A minibinder against a bacterial enamine/imine deaminase

The surface that this binder covered on its target, a bacterial enamine/imine deaminase, consisted of two loops and the helical face beside them. The loops presented mostly nonpolar side chains, while the helix offered lysines and a histidine.

Target sequence: MDKEVIEVPVMSAKVRALGLPCSTAVRANGFVFISATPPVDMVTGEMVRGDIETQTEASLKALKHCLEAAGTSLDKVVMVRIYAVNSGFYNAINRVYAKYFATNPPARSFVPVASWPMEFDIEIECVAVA

Starting binder, 78 residues: SKNLTPEEREAQAFIIRQQLAALVRQAAAGEISRDEMYRKINEVYAANPDFADVVYDALDFYGDVDPELAAFTERLKQ

Modelled complex:
């Protein structure tokens, strides 16, 4: 078994251009690991601004794009970690999240963060079976 | 359709992606009709024969929540 870095259209180029020391998607041992995905439009590479529901939707759409580029799907996700700047967003985030993980949802952690240097309020990472 | 360096290809891909995003946004906002959107998407596609993959990826992304666009994209791939 070897580690395979997977090229994700738009996002992988953006990460390289920013000089960030991470890969958008990695496959190993039958699993796919998707880096915490911000509310980004995976066509333009631009951040999707708006209220937390708008951002959550954008982050989940972007996450779905990453999974598909890696040859897997939302149905195969086994673990999700949600990082948010305000725990008060929990219910609003869940309203959107439930649309994407309605049936047999994956294991999940919700992690409130104190601050970060980025101009968005949420990132979502996941692990899926390949 | 010319021999592009990787940098030139990425620059053209960026332009194509911005054009498609603007068309989808304009149609969603009612600034152009959906028929006009499809016509202009066909024009972008036809003008960029070496970038079919770029066009399909962008349209598939927006098609996740737009079944009519998704159907159009599948016909375009044929």
């Amino acid at each position: 078994m070897d580690k395979e870095v997977i090229e994700v259209p738009v996002m992988s180029a953006k990460v390289r251009a920013l000089g960030l020391p991470c890969s958008t998607a990695v496959r190993a041992n039958g699993f796919v690991f998707i880096s915490a995905t911000p509310p980004v439009d995976m066509v333009t590479g631009e951040m999707v601004r708006g209220d937390i529901e708008t951002q959550t939707e954008a982050s989940l759409k972007a996450l779905k794009h990453c999974l598909e580029a890696a040859g897997t799907s939302l149905d195969k996700v086994v673990m999700v970690r949600i990082y948010a700047v305000n725990s008060g967003f929990y219910n609003a985030i869940n309203r959107v999240y439930a649309k994407y993980f309605a049936t047999n949802p994956p294991a999940r952690s919700f992690v409130p963060v104190a601050s970060w240097p980025m101009e968005f309020d949420i990132e979502i990472e996941c692990v899926a079976v390949a | 359709s010319k021999n592009l360096t990787p940098e030139e290809r990425e620059a053209q891909a960026f332009i194509i992606r911005q054009q498609l995003a603007a068309l989808v946004r304009q149609a969603a906002a009612g600034e152009i009709s959906r028929d006009e959107m499809y016509r202009k998407i066909n024009e972008v596609y036809a003008a960029n024969p070496d970038f079919a993959d770029v066009v399909y990826d962008a349209l598939d992304f927006y098609g996740d929540v737009d079944p009519e666009l998704a159907a159009f994209t599948e016909r375009l791939k044929q």

All structures and effects described here came from computational prediction, and none was measured.

In the starting model, the binder's first helix placed R17 against target V10 and V43, and Q18 against target T44. On its third helix, D57 touched target P9, A58 met target V43, and F61 lay across target D41, M42, V43, K61 and H65. Binder Y62 hydrogen-bonded to target D41, and binder D64 formed a salt bridge with target K64. Each mutant was made from, and compared with, the best design so far, called the reference.

When R17F was put into the binder, predicted affinity fell sharply. Arginine had rested against target V10 and V43, whereas the mutant could not be placed with confidence. A rigid ring was presumably a poor substitute for a long, flexible chain, even beside valines.

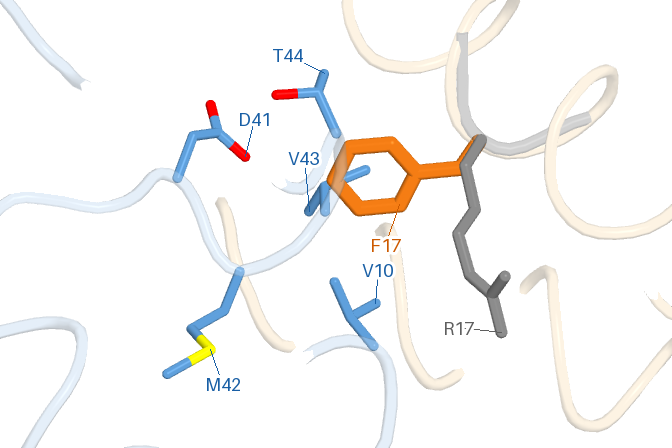
R17F overlaid on the earlier pose near target V10 and V43, with the old side chain gray, the new one orange and target residues blue. Each close-up shows one of several predicted models, with close polar atoms joined by dashes; the text goes by what most predictions agree on, which may be fewer bonds.

Next came Q18T with F61N, and the computed verdict was a large loss. No reliable pose emerged. A small, polar asparagine would hardly cover target M42 and V43 as phenylalanine had, but shortening the side chain beside target T44 may also have contributed.

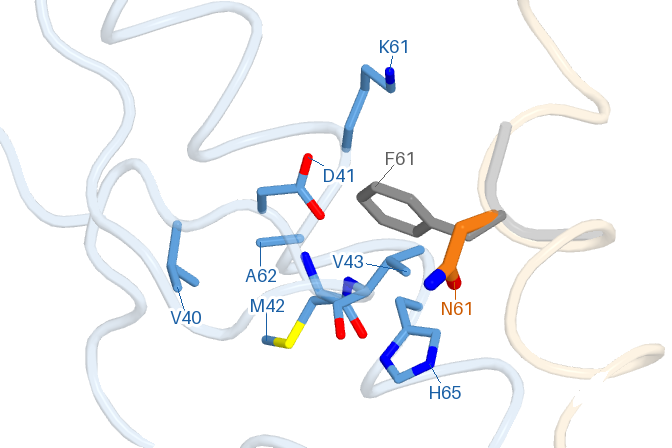
F61N overlaid on the earlier pose, near target M42, V43, K61 and H65.

After F61L, the binder was predicted to hold the target far more loosely than the reference did. Its placement was again uncertain. Leucine kept the nonpolar character, which suggested that the site spanning target loop and helix also needed the breadth of an aromatic ring.

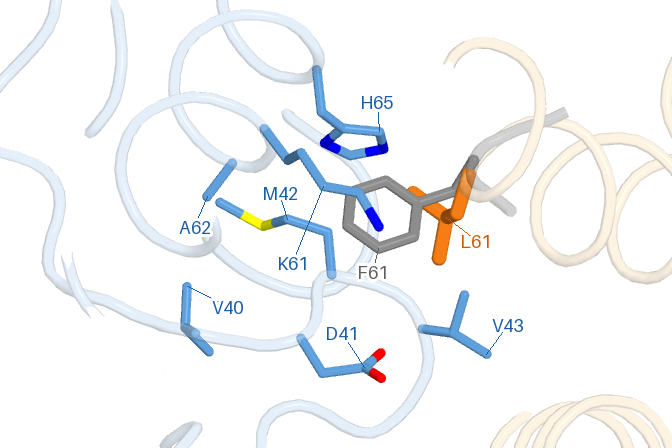
F61L overlaid on the earlier pose, near target M42, V43, K61 and H65.

The outcome of D57W was a large predicted gain in binding. Aspartate had touched only target P9. Tryptophan kept that contact, reached target M42, H65 and A69, and hydrogen-bonded to the M42 backbone. Binder D64 also gained packing against target K61 and a hydrogen bond to target H65. The indole probably suited this spot because it could cover nonpolar surface while offering its NH to the backbone. This mutant became the reference.

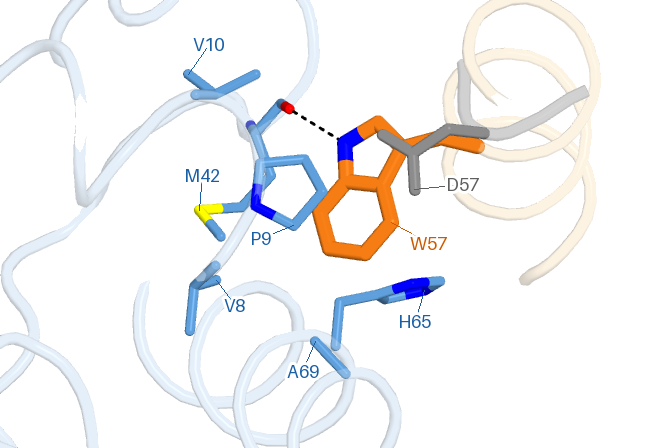
D57W with target P9, M42, H65 and A69.

The F61Y mutant was expected to bind much more weakly than this reference. Tyrosine kept the contacts of phenylalanine and added hydrogen bonds to the target's M42 backbone and K61. However, binder W57 lost its own bond to M42 and its contact with target A69, and binder D64 no longer packed against target K61. The new hydroxyl may have competed with W57 for the same backbone.

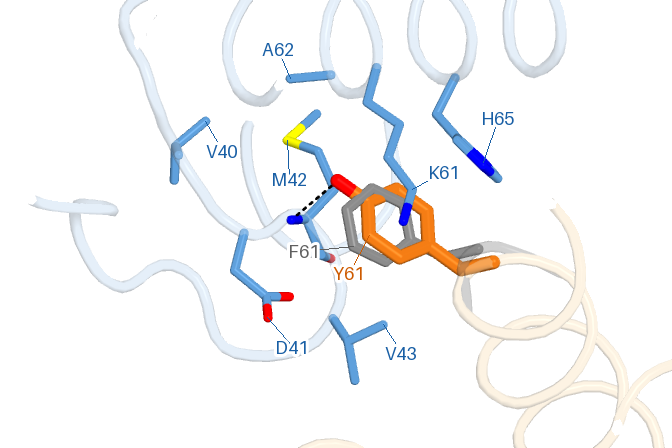
F61Y with target D41, M42, V43, K61 and H65.

With D60Y in the binder, predicted affinity dropped steeply. Aspartate had only grazed target H65; tyrosine packed against it, while binder D64 lost its contact with target K61. This small exchange did not readily explain so large a loss.

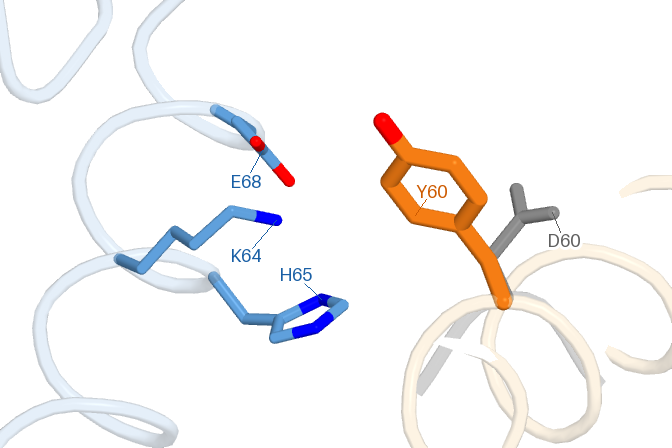
D60Y with target K64, H65 and E68.

For A58K, the computed verdict was a large loss. Alanine had sat against target V43, and the lysine mutant had no dependable pose. A long, charged side chain probably found too little room there.

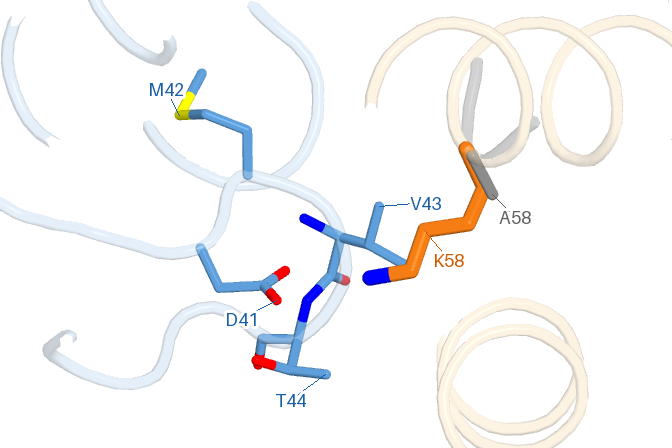
A58K overlaid on the earlier pose, near target M42, V43 and T44.

After A58L, the modelled hold on the target was much looser than that of the reference. The pose was uncertain here too. Leucine should suit target V43 chemically, so size seemed a likelier obstacle than charge at this position.

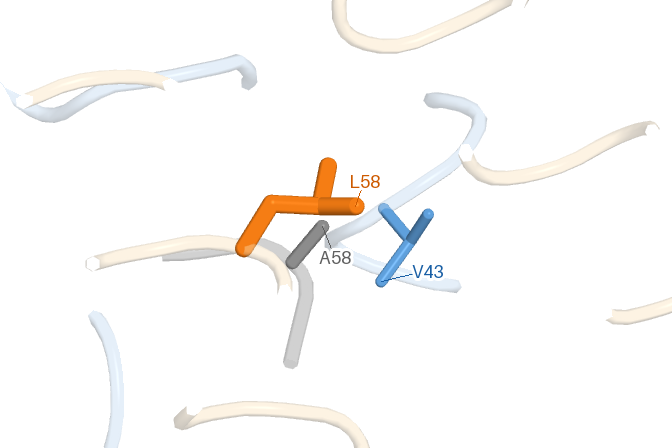
A58L beside target V43.

The outcome of R17E was a large predicted loss of binding. In the reference, R17 both packed against target V10 and V43 and hydrogen-bonded to the V43 backbone. The mutant could not be docked convincingly. Glutamate is shorter and cannot donate a hydrogen bond to a backbone carbonyl, which may explain the result.

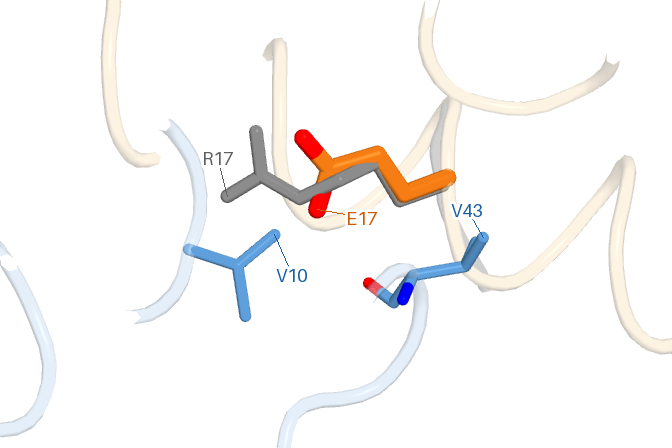
R17E overlaid on the earlier pose, near target V10 and V43.

The mutant combining E10I and R17D was expected to bind far more weakly. Binder E10 had touched target A13, and the pair of replacements left no trustworthy pose. Aspartate shared the likely shortcomings of glutamate at position 17, although the effect of isoleucine could not be separated out.

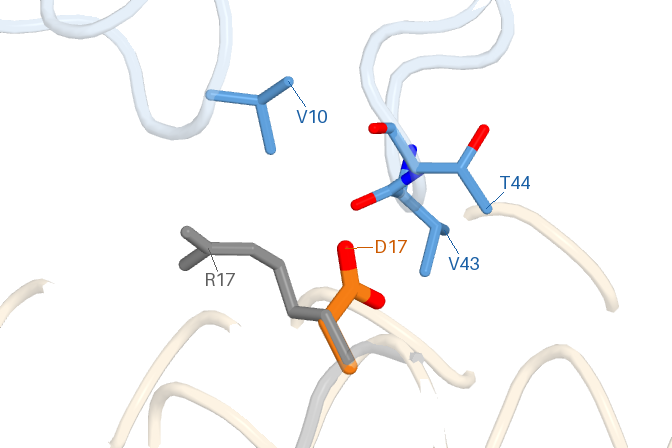
R17D overlaid on the earlier pose, near target V10, V43 and T44.

When F61W and V65D went in together, predicted affinity rose. Tryptophan kept the contacts of phenylalanine, reached target A62, and hydrogen-bonded through its own backbone to target K61. Binder V65 had scarcely reached that lysine, whereas aspartate formed a salt bridge with it. Binder Y62 lost its packing and hydrogen bond with target D41. The broader ring and the charge pairing were both plausible contributors, but neither was tested alone. This mutant became the reference.

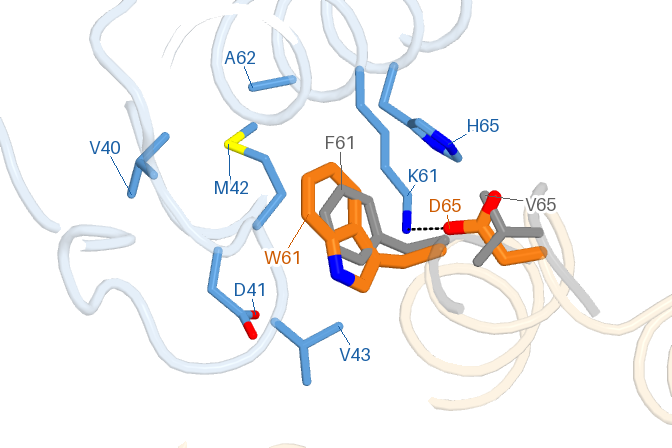
F61W and V65D with target M42, V43, K61, A62 and H65.

E10Y was then paired with A58R, and the computed verdict was a large loss. The original residues had touched target A13 and V43, respectively; the mutant's position was unresolved. Arginine fitted the pattern of crowding at binder position 58, though tyrosine may have played a part.

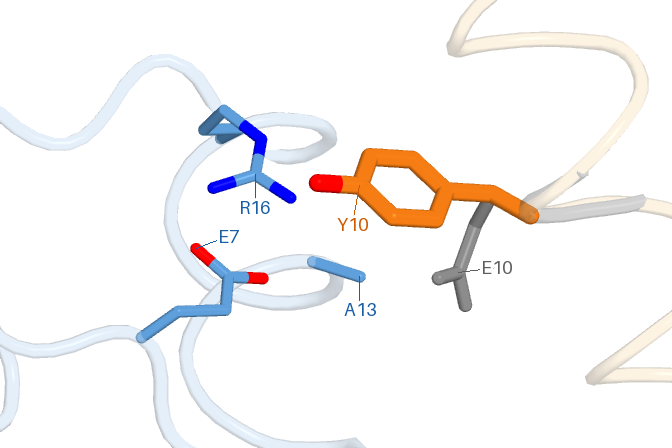
E10Y overlaid on the earlier pose, near target E7, A13 and R16.

After E10K and R17A, the binder was predicted to grip far more loosely. Lysine brought a positive charge close to target R16. Alanine still touched target V43 but gave up the backbone hydrogen bond and the contact with target V10. Repulsion and lost reach could both have mattered, and binder Y62 regaining its bond to target D41 did not compensate.

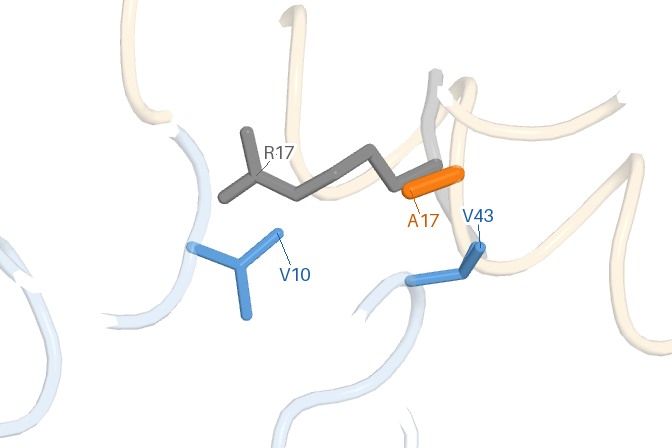
R17A with target V10 and V43.

The outcome of W57Y with W61Y was a predicted loss of binding, though a less severe one. Binder Y57 traded target V8, H65 and A69 for V10 and V43, while binder Y61 lost target D41 and A62. Both tyrosines hydrogen-bonded to the target's M42 backbone. Binder Y62 recovered target D41, but binder E10 and D64 lost packing contacts. The smaller rings apparently covered the target helix less well.

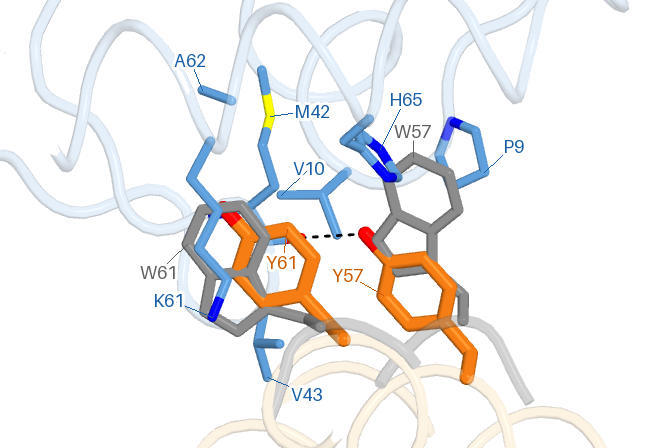
W57Y and W61Y with target P9, V10, M42, V43, K61 and H65.

The mutant carrying A58V and D64E was expected to show much weaker binding. Valine still touched target V43, and glutamate kept the salt bridge with target K64 but lost its packing and hydrogen bond with target H65. Binder W57 gained target V43 while losing P9 and its bond to the M42 backbone, and binder E10 left target A13. Either slightly larger side chain could have nudged the binder out of register.

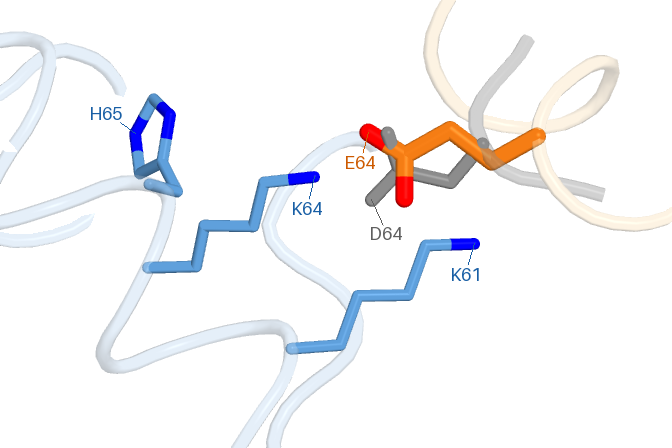
D64E with target K61, K64 and H65.

When Q18D and D65H were introduced, predicted affinity fell. Binder Q18 had by then only brushed target T44, and aspartate made no lasting contact. Histidine gave up the salt bridge with target K61 and merely skimmed target E57 and Y100. The missing charge pair was the likelier cause, although the replacements were not separated.

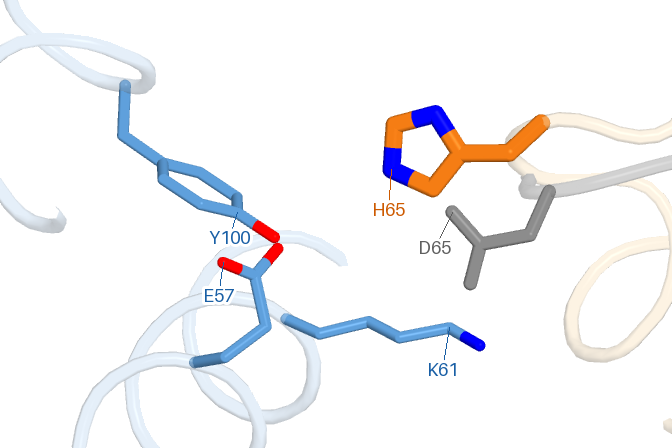
D65H with target E57, K61 and Y100.

The best design overall therefore carried D57W, F61W and V65D. It had a confidently modelled interface and was predicted to bind far better than the starting binder.

Final sequence: SKNLTPEEREAQAFIIRQQLAALVRQAAAGEISRDEMYRKINEVYAANPDFADVVYWALDWYGDDDPELAAFTERLKQ

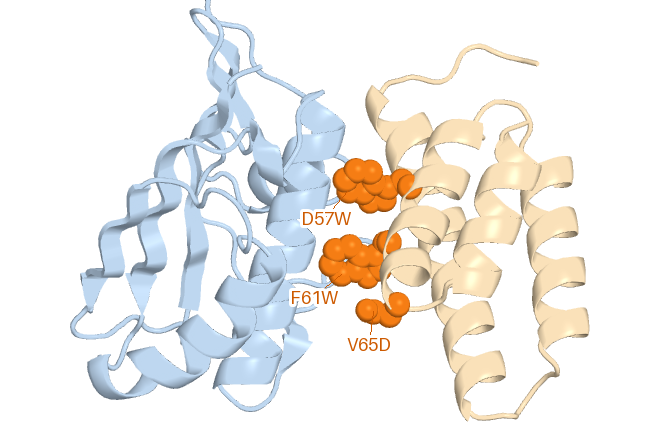
The final complex, with the target pale blue, the binder pale orange and the side chains that differ from the start as orange spheres.

For this target, the predictions favored broad aromatic side chains spanning loop and helix: binder W57 reaching from target V8 and P9 to H65 and A69, with a hydrogen bond to the M42 backbone, and binder W61 covering target M42, V43, K61, A62 and H65. Around target V43, they favored a small alanine at binder position 58 and an arginine at 17, able both to pack and to bond to the backbone. Aspartates at binder positions 64 and 65 complemented target K64 and K61. The predictions argued against bulk at binder position 58, replacing R17, tyrosine at 60, and leucine or tyrosine at 61. Added contacts were not enough in themselves, and the best-rated designs kept the bond between binder W57 and the target backbone intact.